# Shaping a minibinder for a plant DUF1442 protein

The starting design is a 69-residue helical minibinder that lays its second helix across the target, with the first and third helices touching on either side. The target is an ankyrin repeat/KH domain protein (DUF1442) from a flowering plant, or possibly one domain of it. Every structure and binding outcome here is computed, and nothing has been measured.

Target sequence: MKLVWSPETASDAYIDTVKSCKSDKESGVAEFLSATAAGWNARLIVETWSRGDPITTSVGLAVAATHTGGRHVCIVPDEQSKLEYVLAMRGFVTTEVVVVGESVENTMEEFPGVDFLVVDSKRREFVRTLRFAKLSNKGAVLVCKNAMHRAISGFKWHDVLKRGTRVVRSVFLPVGSGLDIVHVGATGRGDSRNLRSRWIRHVDHLSGEEHLFRR

Starting design: MSILEEVLEYGKNWEINKYFLYAVAYAMAFAGSENGEKALYYLERADRTGSKEDYEKAKEYLRKVAKEL

Predicted starting complex, target first:
């Protein structure tokens, strides 16, 4: 299947994010992620945020959601983080803010169909968020921020994602303190018998990663 | 003229535009575009070194990408 990406929607989100954010040490992360999420028409954008985190990525993702007509959800670890997030996001488009309850798994059950997920690699819980996310059956984009400073050693997407999750492609971009990005392919469980897959599976023998190509 | 071509021809500030160009190059590299891959390579090198020459090379590949879109 040929990737459908809207440069117009990406450009609009990019411009709005630049206007809404000031530069910081992670310059470009908010702008890049906003343009990327909007360009791929993300309909359910989920992020994690903790007290003390910069807010600029959150602003960029909220902007993207307005351009796609989708939802932006922020998962926080406690009520104090919720209060700080809500205050920092004052004056921006409304974001759904949810405190993690008894477990990340239970919290992620509330948000099926995630197609764009952003987590912070500096927080140990990022692994559980990736594992228990309820991804869209049409595919998803998952992003680890701060990938140069991971809280765990030996991170590999294959080890973190649920068994049977198809990694289409992963890439590391030197934006901010590193963005590790994976594209998860559509599942076959929702296939119409009349739809033809336009993808050819390819396994990169150097990395072991699977690639889907349009035929 | 596509929006990408407009940004390439009428963009006023390299530092404002580069993250949008990263998003385009990344999306097209993901789709298997050789021009997207080369654009991404020269964008990274231009960003790391400050090279205007590499930025112009990246833009050349992105103009080819625009024809693929």
């Amino acid at each position: 299947m040929k990737l459908v990406w809207s440069p117009e929607t990406a450009s609009d989100a990019y411009i709005d994010t630049v206007k809404s954010c000031k530069s910081d040490k992670e310059s470009g992360v908010a702008e890049f992620l906003s343009a990327t999420a909007a360009g791929w028409n993300a309909r359910l954008i989920v992020e994690t945020w903790s007290r003390g985190d910069p807010i600029t990525t959150s602003v960029g993702l909220a902007v993207a959601a307005t351009h796609t007509g989708g939802r932006h959800v922020c998962i926080v670890p406690d009520e104090q983080s919720k209060l700080e997030y809500v205050l920092a996001m004052r004056g921006f488009v409304t974001t759904e803010v949810v405190v993690v309850g008894e477990s990340v798994e239970n919290t992620m059950e509330e948000f099926p169909g995630v197609d764009f997920l952003v987590v912070d690699s500096k927080r140990r819980e990022f692994v559980r968020t990736l594992r228990f996310a309820k991804l869209s059956n049409k595919g998803a984009v998952l992003v680890c921020k701060n990938a140069m400073h991971r809280a765990i050693s030996g991170f590999k997407w294959h080890d973190v994602l649920k068994r049977g999750t198809r990694v289409v492609r992963s890439v590391f971009l030197p934006v901010g303190s590193g963005l590790d990005i994976v594209h998860v392919g559509a599942t076959g469980r929702g296939d119409s018998r009349n739809l033809r897959s336009r993808w050819i599976r390819h396994v990169d023998h150097l990395s072991g990663e699977e690639h889907l190509f349009r035929r | 003229m596509s929006i990408l071509e407009e940004v390439l021809e009428y963009g006023k500030n390299w530092e404002i535009n580069k993250y949008f160009l990263y998003a385009v190059a990344y999306a097209m590299a993901f789709a298997g575009s050789e021009n997207g891959e080369k654009a991404l390579y020269y964008l990274e090198r231009a960003d790391r070194t400050g090279s205007k020459e590499d930025y112009e090379k990246a833009k050349e590949y992105l103009r080819k990408v625009a024809k693929e879109l």

Along binder helix 2, F20 meets target A10, S11 and Y14, A27 faces target W5 and W40, and F30 lies against target V168, R169 and H183. On helix 3, E37 forms a salt bridge with target R169, and E44 touches target P174. All mutations are in the binder.

## Helix 2 and the target's helices

What happens when F20T trades a ring for a small polar side chain?

Prediction: Binding is expected to be far weaker. The phenylalanine rests on target A10, S11 and Y14, whereas the threonine variant cannot be placed reliably. Lost nonpolar surface is a likely cause. F20 stays.

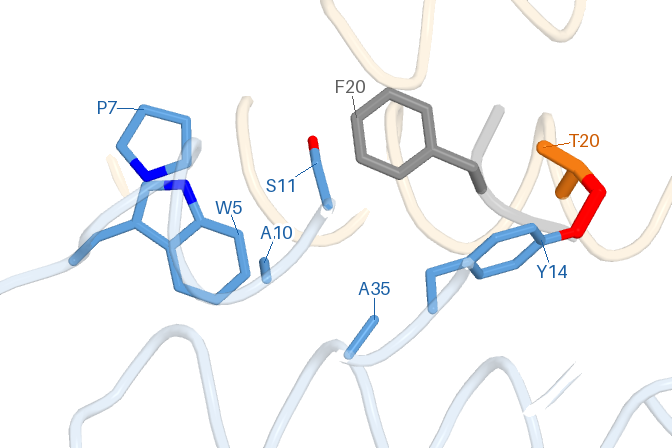
F20T near target A10, S11 and Y14, with the old side chain gray, the new one orange and target residues blue. Dashes in these pictures mark polar contacts in a single prediction; a bond that most other predictions lack is treated as absent in the text.

What about the longer, charged side chain of F20K?

Prediction: This variant scores far below the starting design. Again no dependable binding arrangement emerges. Neither replacement supplies a broad hydrophobic face, which the patch around target Y14 seems to need.

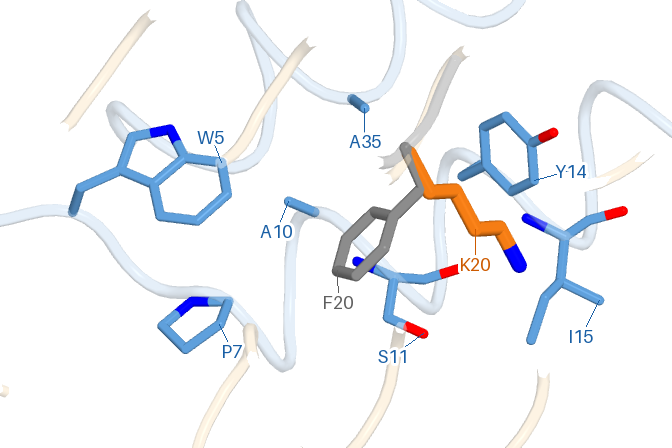
F20K, laid onto the earlier pose, near target A10, S11 and Y14.

How does an acid fare in A27E?

Prediction: The mutation is expected to hurt. Alanine fits against target W5 and W40, while glutamate leaves the binder's placement uncertain. Added bulk and charge may both sit poorly beside these rings, and A27 stays.

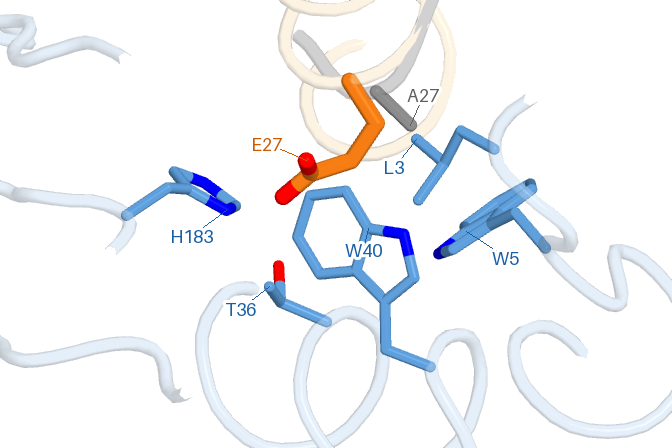
A27E, laid onto the earlier pose, near target W5 and W40.

## Helix 3 and the target's strand end

What does E44I do by exchanging an acid for a branched hydrocarbon?

Prediction: It is predicted to improve binding. Glutamate touches target P174, and isoleucine reaches target L173 as well. The binder shifts, bringing its Y26 against target T36. A nonpolar side chain plausibly suits this leucine and proline surface. This becomes the best design so far.

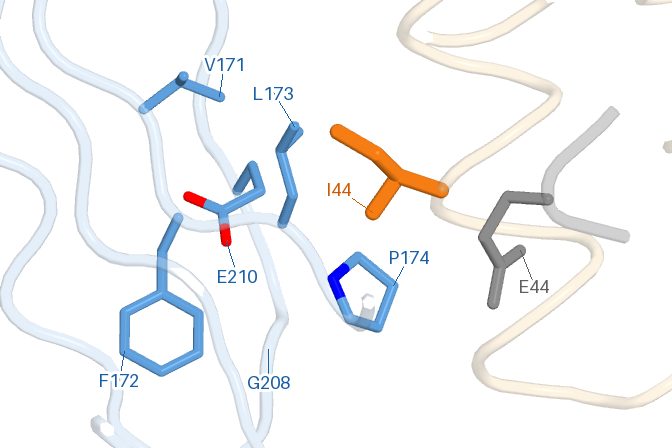
E44I beside target L173 and P174.

## Along helix 2

Does a nonpolar side chain matter in N17L?

Prediction: The variant scores level with the best design so far. Asparagine's backbone hydrogen bond to target Y14 gives way to leucine packing there. As the binder shifts, its Y19 and F20 gain backbone hydrogen bonds to that tyrosine, but its Y22 leaves target L173 and V175. These changes may cancel, and N17 stays.

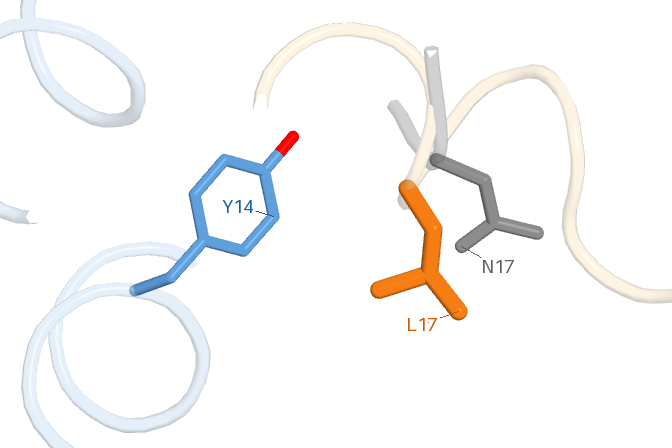
N17L beside target Y14.

How is the extra hydrophobic bulk of A27I received?

Prediction: It is predicted to impair binding. Isoleucine keeps alanine's contact with target W5 but exchanges target W40 for T36. Since an uncharged replacement also loses ground, size looks important here.

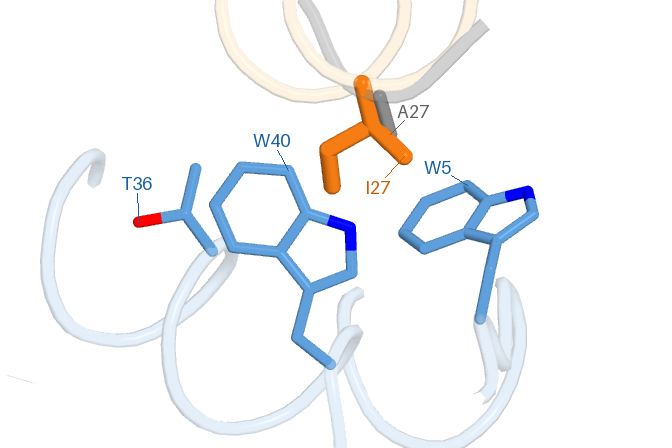
A27I among target W5, T36 and W40.

What comes of pairing V7I with A31N?

Prediction: Together they are expected to help. Binder position 7 has no persistent target contact before or after. Neither does A31, but asparagine touches target L3 and hydrogen-bonds to its backbone. Binder I3 also gains target I15. The credit cannot be divided, and both mutations are carried forward.

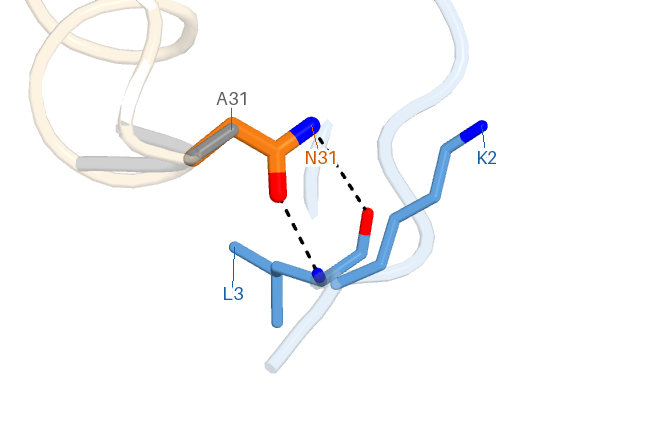
A31N beside target K2 and L3.

What if A27R introduces a long, positive side chain?

Prediction: The variant is predicted to bind far more weakly. Like alanine, arginine touches target W5 and W40, but binder I3, Y26 and L69 lose target I15, T36 and W5, respectively. Accommodating it probably disturbs the wider interface, so it is dropped.

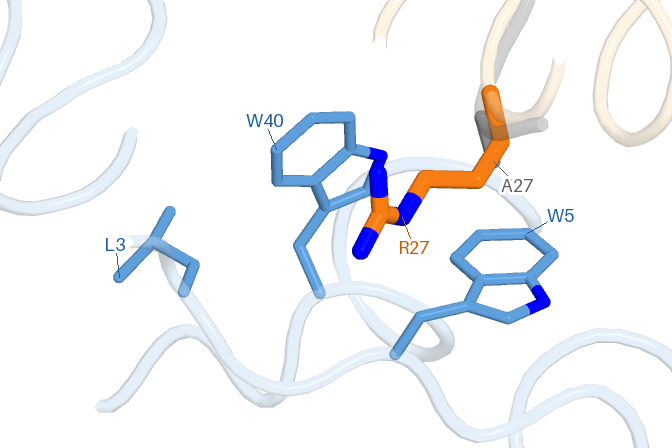
A27R near target L3, W5 and W40.

What follows when Y19F removes a hydroxyl?

Prediction: Little change is expected. The hydrogen bond to target S27 disappears, while the ring stays against target S27, G28 and V175. That suggests the hydroxyl contributes little. Y19 is retained.

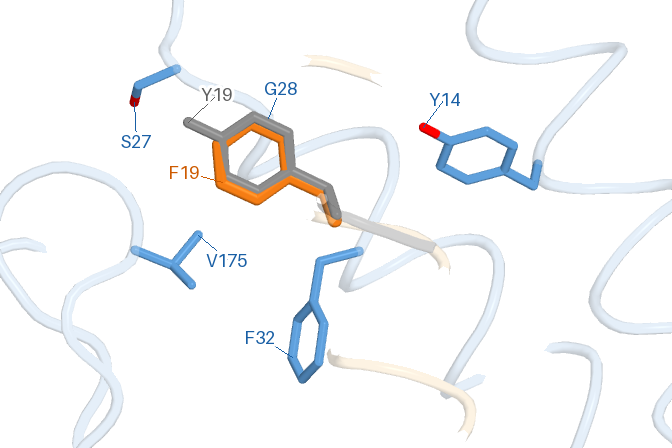
Y19F beside target S27, G28 and V175.

How do two leucines, A23L and R48L, affect the design?

Prediction: The pair scores below the best design so far and is set aside. Binder L23 adds target A35 to alanine's contact with target F32. On helix 3, L48 touches target P174, replacing arginine's salt bridge to target D204. The binder shifts, its F20 losing target A10 and S11 and its V24 losing target W5. Crowding, the missing salt bridge or both could be responsible.

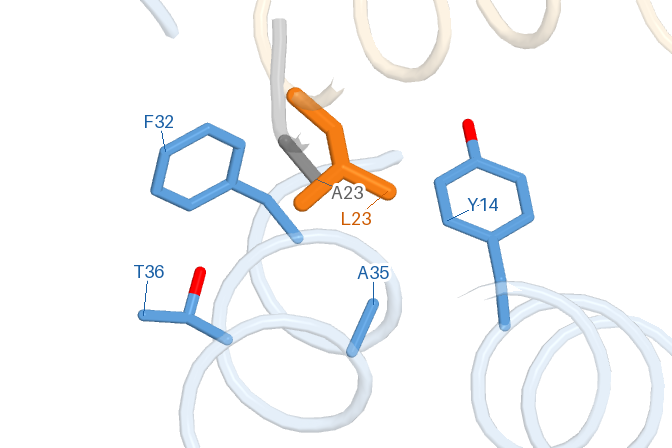
A23L near target F32 and A35.

And if A27Y sets an aromatic ring at position 27?

Prediction: It is expected to hurt badly. Target W5 and W40 remain in contact, yet binder I3, Y26 and L69 part from target I15, T36 and P7, respectively. Acidic, aliphatic, basic and aromatic replacements all trail alanine, pointing to a shortage of room.

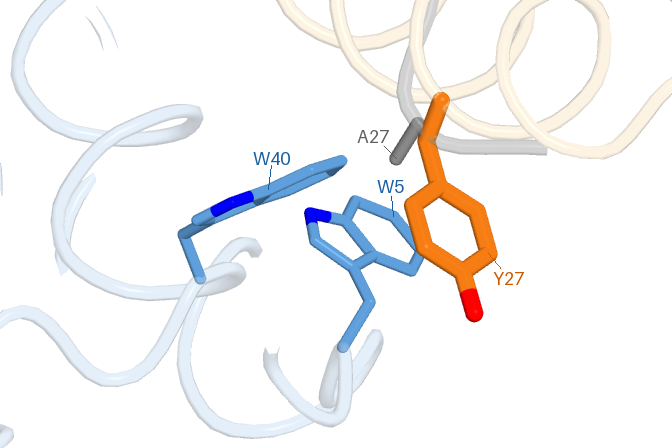
A27Y against target W5 and W40.

## The end of helix 2 and the target's sheet

What happens when F30N swaps a ring for a small amide?

Prediction: The variant is predicted to bind more tightly. Phenylalanine here touches target L3, W40, V168, R169 and H183. Asparagine gives up target L3 and V168 but hydrogen-bonds to target R169 and H183, while binder A29 settles against that arginine. An amide seems to match these polar neighbours better, and F30N joins the best design so far.

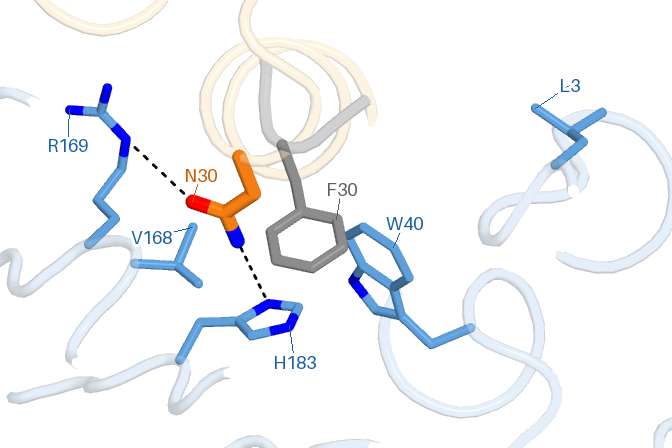
F30N near target W40, R169 and H183.

Next door, what does N31L change?

Prediction: Expected binding is about the same. In the current design, binder N31 lies against target W40 rather than L3, and leucine does likewise. This contact appears to accept either chemistry, and N31 stays.

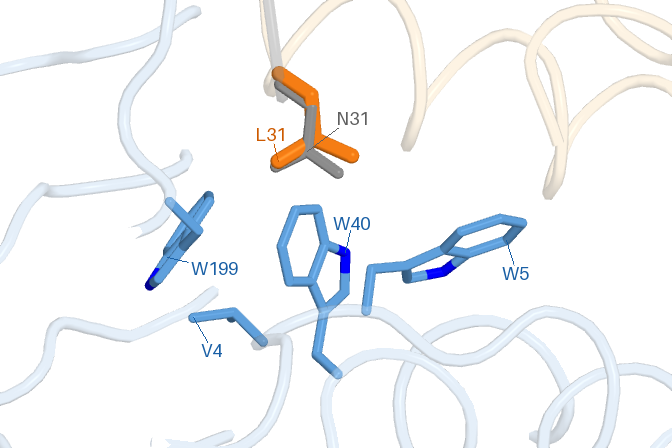
N31L near target W5 and W40.

What if A29M accompanies N31L?

Prediction: The pair scores neither clearly above nor below the best design so far. Methionine touches target R169 as alanine does, and leucine now meets target W5 alongside W40. Binder L40 gains target L173, but binder N30 loses its hydrogen bond to target R169, perhaps offsetting the added packing. Neither mutation is kept.

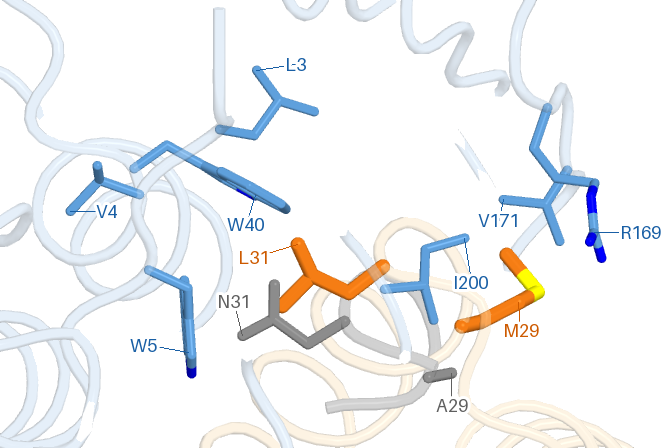
A29M and N31L near target W5, W40 and R169.

## Helix 3 beside the target's loop

What does reversing a charge with R48E do?

Prediction: Modelled binding hardly changes. Binder R48 now rests on target P174, without its earlier salt bridge, and glutamate does the same. Charge seems to matter little at this contact, so R48 remains.

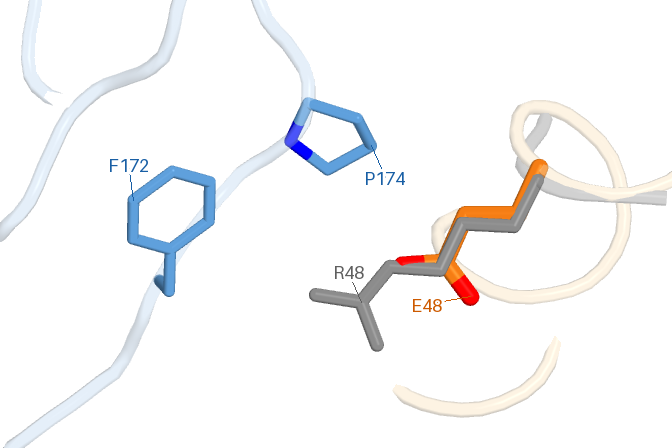
R48E beside target F172 and P174.

## The whole interface

The best design overall carries V7I, F30N, A31N and E44I. It scores far above the starting design, and its interface is predicted with confidence.

Final design: MSILEEILEYGKNWEINKYFLYAVAYAMANNGSENGEKALYYLIRADRTGSKEDYEKAKEYLRKVAKEL

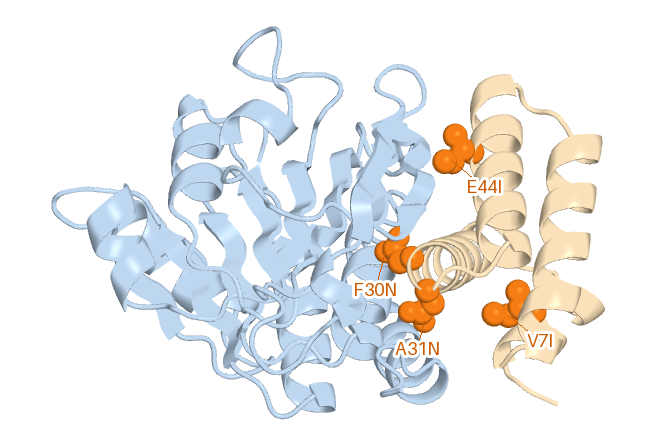
The final complex, with the target pale blue, the binder pale orange and side chains that differ from the start as orange spheres.

The predictions favor an interface carried by binder helix 2: phenylalanine at 20 against target A10, S11 and Y14, a small alanine at 27 against target W5 and W40, and a hydrogen-bonding amide at 30 for target R169 and H183. Binder Y19, Y22 and Y26 provide surrounding aromatic packing.

On helix 3, they favor a hydrophobic side chain at 44 for target L173 and P174, while binder E37 keeps its salt bridge to target R169. V7I and A31N are supported only as a pair. Binder positions 17, 19, 31 and 48 tolerate the single mutations tried. The changes to avoid, by these predictions, are polar or charged replacements at 20, anything bulkier than alanine at 27, and A23L combined with R48L.